Engineer: The target is the transcriptional regulator MraZ from the Microgenomates group: MGKSGEDYYKLKEDRVFFGEYSISFAKEKNRLALPAKIRKQIEDKEIVLTRGFDGCVSGYGKKEWQKSASKQLEIPITEKQGRNIRRYLFSRATIVKYDQQGRAVIPQPLIDYAQLKSEIVVVGAGDHFEIWDKNKWQKYLNTHQYFYKQRSNI

The starting design is a 68-residue minibinder: QAATEEELTELREIREEMEELLEEFKAYFEEQIANSDGESAEEYRKMLDKMMAQFAEGFAELDELENQ

How does it sit?

Analyst: Every structure and binding outcome here is computed, not measured. The binder lays two helices against MraZ. On helix 1, Glu17 and Leu21 meet target Arg83, while Phe25, Tyr28 and Phe29 cover the target's stretch from Phe90 to Thr94. On helix 2, Tyr44 and Met47 rest against target Ile95, and Met51 and Gln54 reach target Leu73 and Arg86.

Engineer: What does Asp37Glu + Tyr44Thr do?

Analyst: Asp37, in the binder's loop, forms a salt bridge with target Lys97. Tyr44 lies against target Thr94 and Ile95 and hydrogen-bonds to the Ile95 backbone. The pair is predicted to destabilize the complex greatly, leaving no reliable pose. Threonine is probably too short to stand in for tyrosine, though the substitutions are not separated here.

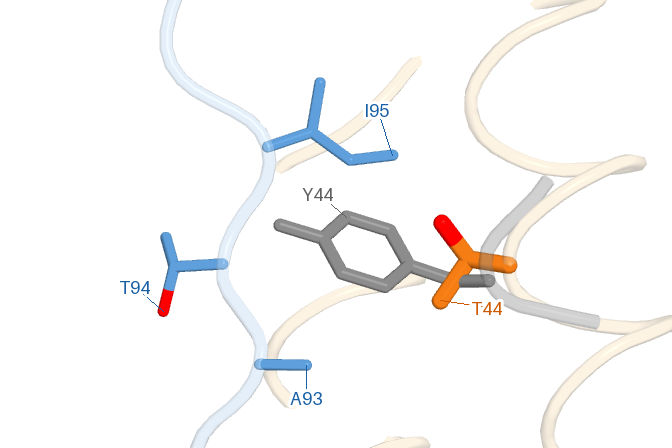
Tyr44Thr overlaid on the earlier pose near target Ala93, Thr94 and Ile95, with the old side chain gray, the new one orange and target residues blue. Throughout, dashed lines are the polar contacts of just the one model drawn; some don't hold up in repeat predictions, and the text doesn't count them.

Engineer: Back on the starting design, what about Glu17Asp?

Analyst: Glu17 leans on target Arg83 and pairs with its charge. The substitution is predicted to boost binding, and this design becomes the incumbent. Asp17 keeps those contacts and adds a salt bridge to target Arg87. The shorter side chain seems to place its negative charge within reach of both arginines.

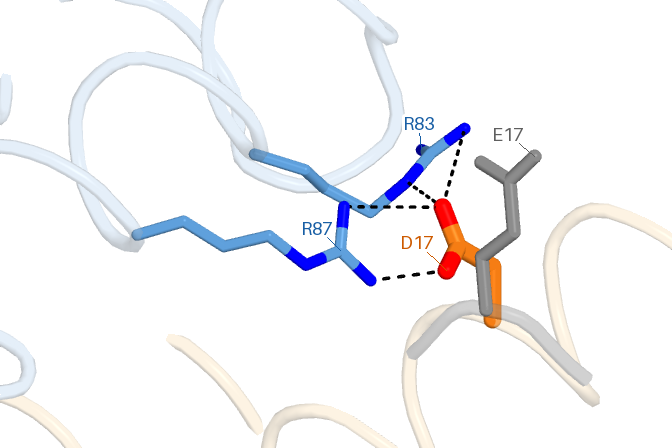
Glu17Asp with target Arg83 and Arg87.

Engineer: And Phe55Met + Glu61Ile on that incumbent?

Analyst: Both are on helix 2, where Phe55 touches target Ile77 and Glu61 hydrogen-bonds to target Thr78. Predicted binding is about the same, so neither is kept. Met55 still reaches Ile77, while Ile61 has no lasting contact. Gains elsewhere, such as binder Leu21 meeting target Arg86, may offset the losses.

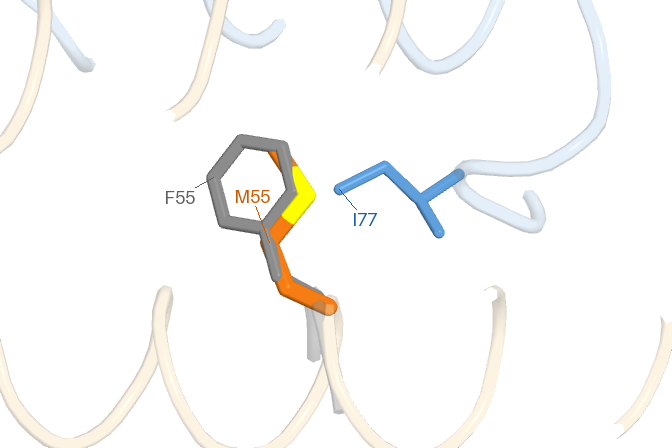
Phe55Met beside target Ile77.

Engineer: What happens with Tyr44Gly?

Analyst: This removes the ring lying along target Thr94 and Ile95. By the model, the variant is far less likely to bind, and it has no dependable placement. As a lone substitution, it shows that position 44 matters. Glycine offers no side chain to bury and may also loosen helix 2.

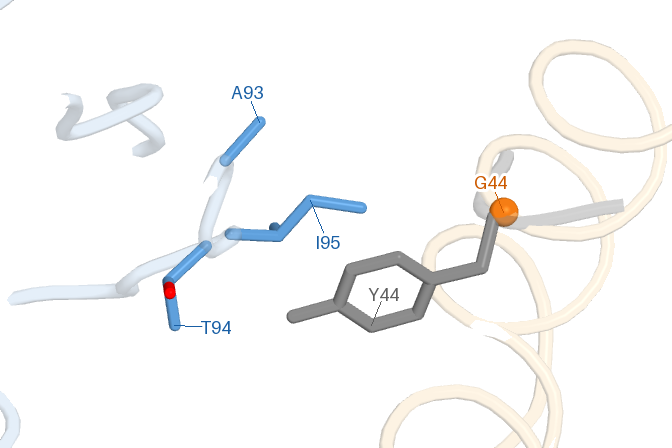
Tyr44Gly overlaid on the earlier pose, with target Ala93, Thr94 and Ile95.

Engineer: How does Ile14Thr fare?

Analyst: In the incumbent, Ile14 on helix 1 touches target Thr78. The complex is predicted to be about as stable as before, and the incumbent stays. Thr14 keeps the contact, and binder Gln54 gains a hydrogen bond to the backbone of target Leu73. A smaller branched side chain apparently suffices.

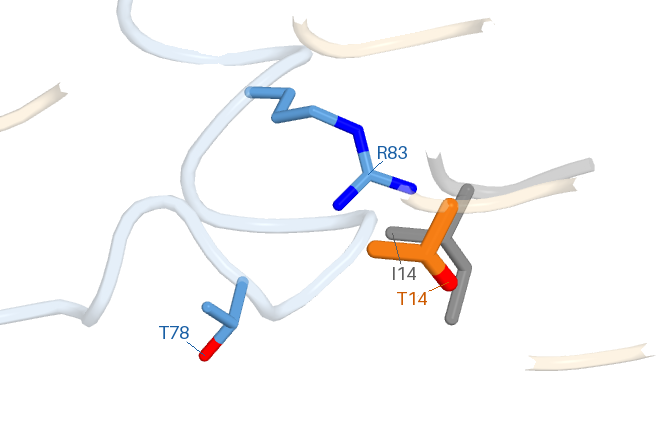
Ile14Thr near target Thr78 and Arg83.

Engineer: What about Leu11Ile + Met51Gln?

Analyst: Leu11 on helix 1 has no regular target partner, whereas Met51 nestles among target Leu73, Arg86 and Phe90. Together they are predicted to diminish binding sharply, and no credible pose emerges. A polar amide may suit that largely greasy patch poorly, but Leu11Ile could also disturb its helix.

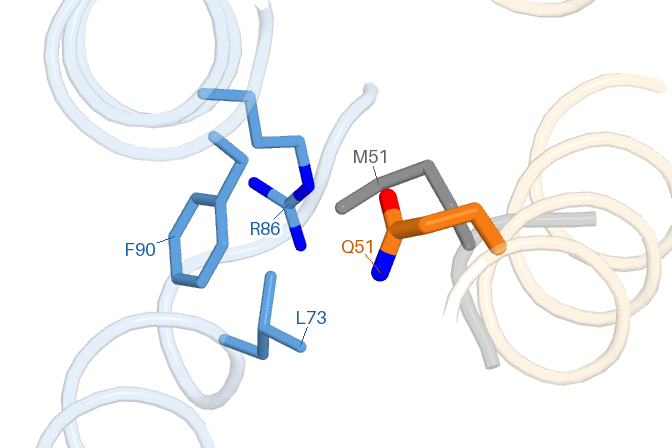
Met51Gln overlaid on the earlier pose, with target Leu73, Arg86 and Phe90.

Engineer: And Gln32Lys + Gln54Val?

Analyst: Gln32 on helix 1 makes no persistent contact. Gln54 rests on target Leu73 and hydrogen-bonds to target Arg86. The model finds this variant much less likely to bind and cannot place it reliably. Valine's side chain cannot make that hydrogen bond, and lysine adds positive charge against an already basic surface, so either could be responsible.

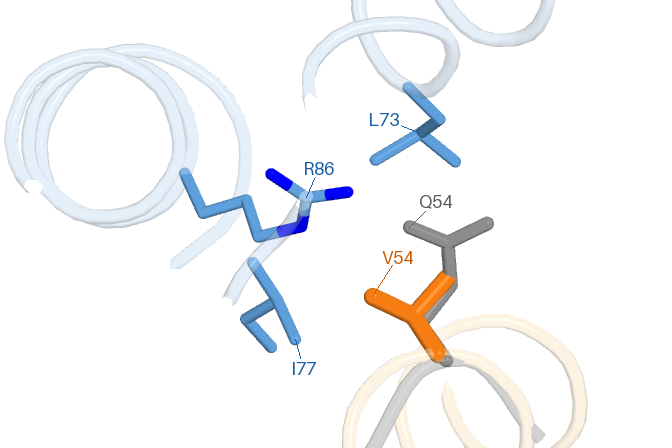
Gln54Val overlaid on the earlier pose, with target Leu73, Ile77 and Arg86.

Engineer: What does Glu39Asp change?

Analyst: Glu39, early in helix 2, pairs with target Lys97 but also sits near the like charge of target Glu46. Predicted binding holds level, and the substitution is not kept. Asp39 engages neither residue, so losing an attraction and a repulsion together may cancel out.

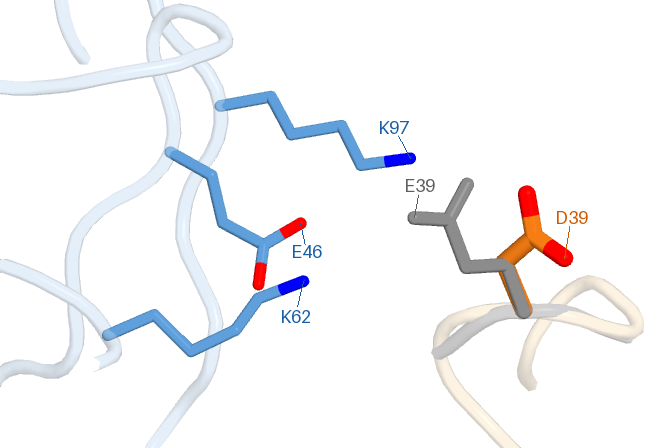
Glu39Asp with target Glu46, Lys62 and Lys97.

Engineer: How about Leu21Met + Lys50Arg?

Analyst: Leu21 lies against target Arg83 and Arg87. Lys50 on helix 2 touches target Leu73 and hydrogen-bonds to target Ser70. By the model, the variant is about as likely to bind, so the incumbent stands. Both new residues keep those partners, with Met21 adding target Arg86 and Arg50 adding target Ala69. Binder Met51 loses target Leu73, however, so the longer side chains may only redistribute the packing.

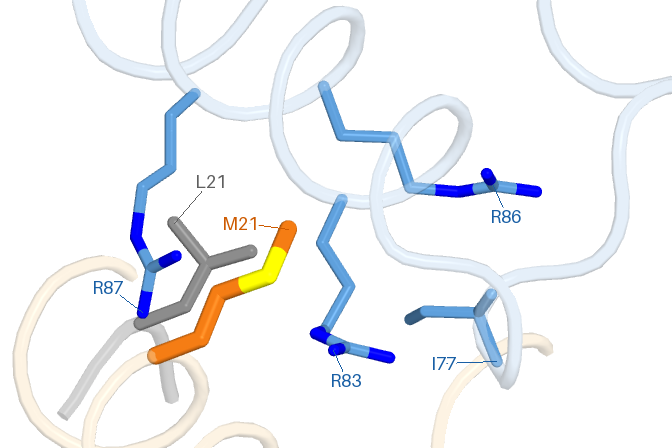
Leu21Met among target Ile77, Arg83, Arg86 and Arg87.

Engineer: What comes of Ala3Pro + Ile14Thr + Phe55Val?

Analyst: Ala3, in the binder's opening loop, has no settled contact. Ile14 touches target Thr78, and Phe55 touches target Ile77. The set is predicted to stabilize the complex, and all three enter the incumbent. Pro3 stays free of the target, Thr14 keeps Thr78, and Val55 only grazes Ile77. Binder Leu21 now reaches target Ile77 and Arg86, and Asp17 adds a backbone hydrogen bond with target Arg87. Meanwhile, binder Met51 loses target Leu73 and Phe90, and Lys50 loses its bond to target Ser70.

The helices may settle a little differently. Ile14Thr alone is neutral, but this round does not show which substitution or combination brings the gain.

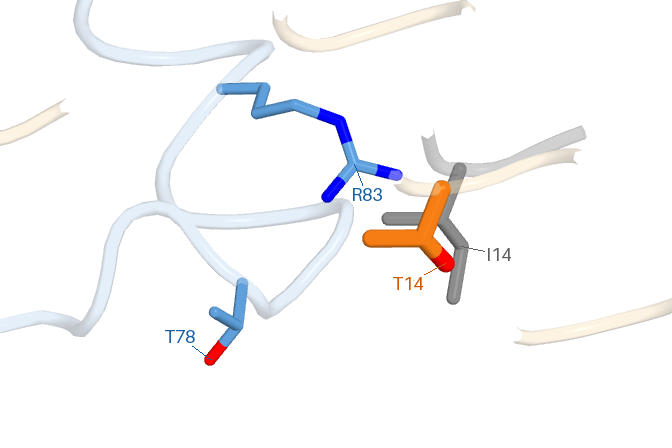
Ile14Thr with target Thr78 and Arg83.

Engineer: What about Met18Ile?

Analyst: Met18 on helix 1 now contacts only target Thr78. Predicted binding is essentially unchanged, and the incumbent remains. Ile18 reaches target Ile77 as well, and binder Glu61 gains a hydrogen bond to Thr78, but these additions seem too modest to matter.

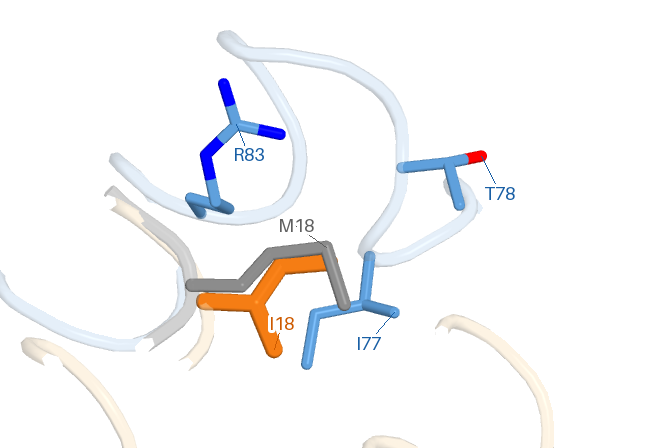
Met18Ile beside target Ile77, Thr78 and Arg83.

Engineer: And Met18Ile + Ser40Ile?

Analyst: Met18 again starts against target Thr78, while Ser40 on helix 2 just brushes target Ile95 and Lys97. This pair is predicted to boost binding, and both are carried forward. Ile18 makes the same contacts as in the previous round, and Ile40 settles against Ile95 and Lys97. Since Met18Ile alone is neutral, Ser40Ile appears to make the difference, at least alongside it. The larger nonpolar side chain probably covers the target's isoleucine and the hydrocarbon stem of its lysine.

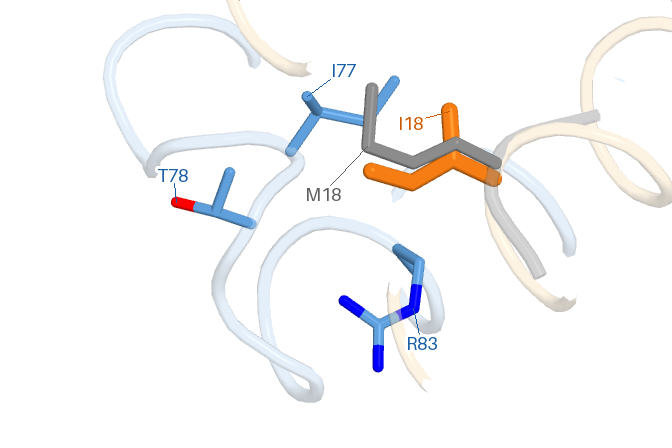
Met18Ile with target Ile77, Thr78 and Arg83.

Engineer: How does Gln32Lys + Gln54Val do on this incumbent?

Analyst: Gln32 still lacks a regular partner. Gln54 touches target Leu73 and hydrogen-bonds to both its backbone and target Arg86. The pair is again predicted to destabilize the complex severely, with no trustworthy pose. Losing the hydrogen bonds of Gln54 is a plausible cause, but Gln32Lys cannot be ruled out.

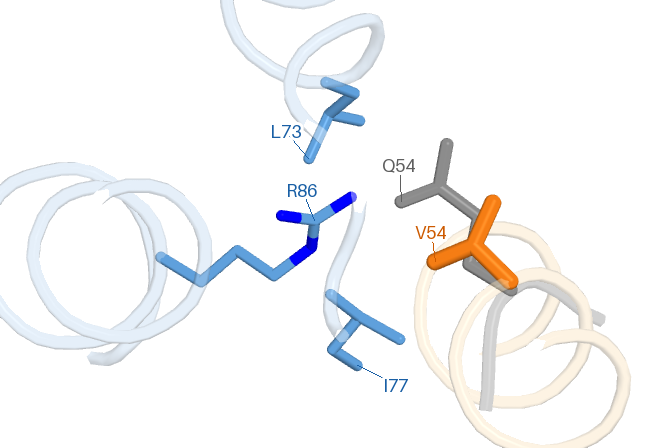
Gln54Val overlaid on the earlier pose, near target Leu73, Ile77 and Arg86.

Engineer: What about Glu43Arg + Tyr44Ala + Met51Gln?

Analyst: All lie on helix 2. Glu43 pairs with target Lys62, touches target Ile95 and sits near target Glu46. Tyr44 holds target Thr94 and Ile95, and Met51 meets target Arg86. The model makes this variant far less likely to bind and gives it no clear position. Losing the tyrosine fits the glycine result, though the charge reversal near Lys62 and the polar Gln51 may contribute.

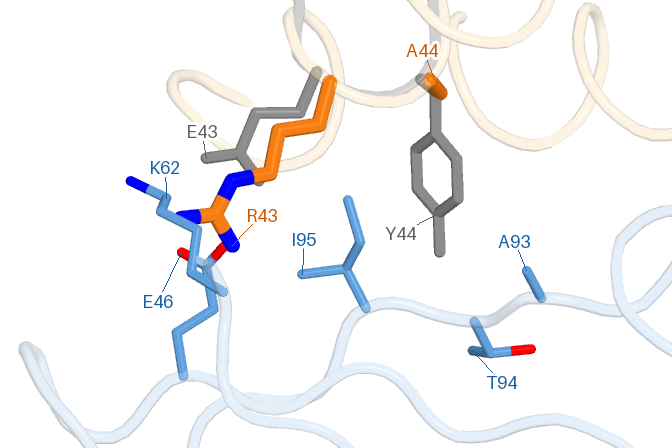
Glu43Arg + Tyr44Ala overlaid on the earlier pose, with target Glu46, Lys62, Ala93, Thr94 and Ile95.

Engineer: What does Leu48Met do?

Analyst: Leu48 on helix 2 has no sustained contact with MraZ. Predicted stability of the complex hardly moves, so leucine stays. Met48 does not engage the target either, although binder Leu21 slips off target Ile77. A similar nonpolar residue seems tolerated here.

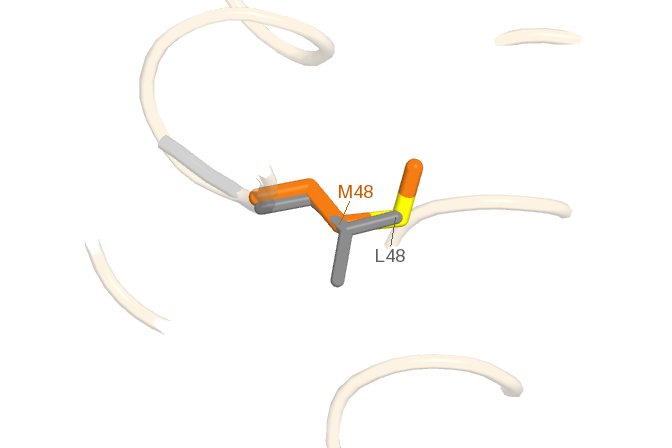
Leu48Met, with no target residue close enough to draw.

Engineer: And Phe25Leu + Glu39Asp?

Analyst: Phe25 fits against target Arg86, Phe90 and Ser91, while Glu39 now only skims target Lys62. The pair is predicted to diminish binding and is dropped. Leu25 keeps Phe90 and Ser91 but loses Arg86, and Asp39 has no lasting contact. Glu39Asp is neutral on an earlier incumbent, so the likelier cause is losing the ring, whose broad face can lie along an arginine.

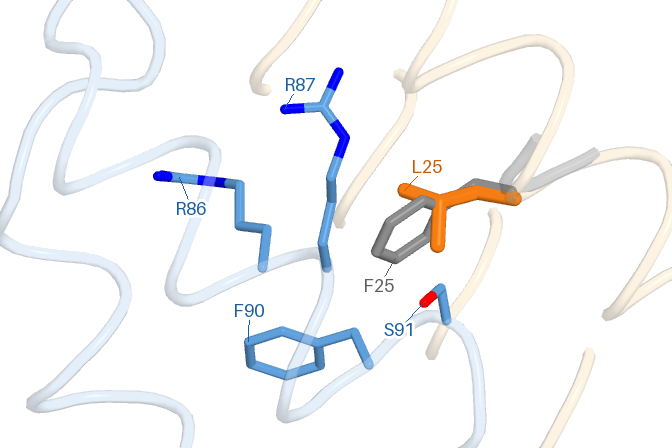
Phe25Leu with target Arg86, Arg87, Phe90 and Ser91.

Engineer: How about Ile18Val + Tyr28Ile + Glu43Val?

Analyst: Ile18 touches target Ile77 and Thr78. Tyr28 spans target Ser91 to Ala93, hydrogen-bonding to the Ala93 backbone and to target Thr94, and Glu43 pairs with target Lys62. The set is predicted to destabilize the complex, so the incumbent stays. Val18 makes only glancing contacts, and Ile28 retains just Ser91. Val43 touches target Lys62, Trp65 and Gln66 without a salt bridge. Binder Tyr44 also loses target Thr94 and its bond to the target's Ile95 backbone, which binder Gln32 picks up. Weakened contacts at both tyrosine sites may explain the result, but no single substitution is isolated.

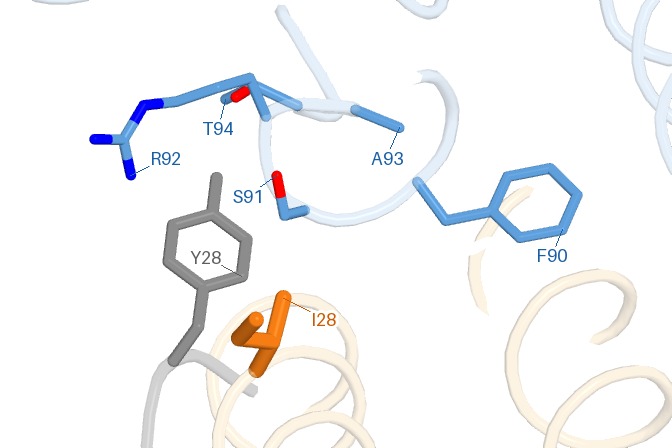
Tyr28Ile with target Phe90, Ser91, Arg92, Ala93 and Thr94.

Engineer: Which design is best overall?

Analyst: The incumbent carrying Ala3Pro + Ile14Thr + Glu17Asp + Met18Ile + Ser40Ile + Phe55Val. By the model, it is far more likely to bind than the starting design, and its interface is predicted with confidence.

Its sequence is: QAPTEEELTELRETREDIEELLEEFKAYFEEQIANSDGEIAEEYRKMLDKMMAQVAEGFAELDELENQ

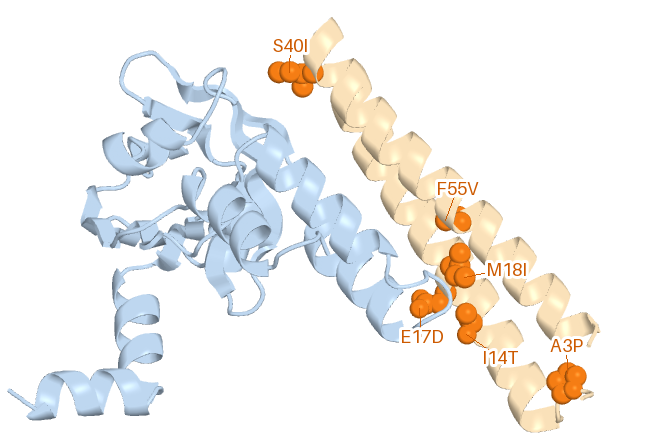
The whole final complex, with the target pale blue, the binder pale orange and side chains that differ from the start as orange spheres.

Engineer: So what does MraZ want from a binder?

Analyst: The predictions favor aromatic residues at binder positions 25, 28 and 44: phenylalanine against target Arg86 and Phe90, and tyrosines that both cover and hydrogen-bond to the target's Ala93 to Ile95 stretch. The evidence is most direct for Tyr44. They also favor a short acid at binder position 17, paired with target Arg83 and Arg87, and a nonpolar residue such as isoleucine at 40, against target Ile95 and Lys97.

Binder positions 14, 18, 21, 39, 48 and 50 appear to tolerate modest changes, and 55 needs no ring. The predictions argue against shrinking the three central aromatics. They also favor keeping a nonpolar Met51 and a hydrogen-bonding Gln54 near target Arg86, though that advice rests only on combined substitutions.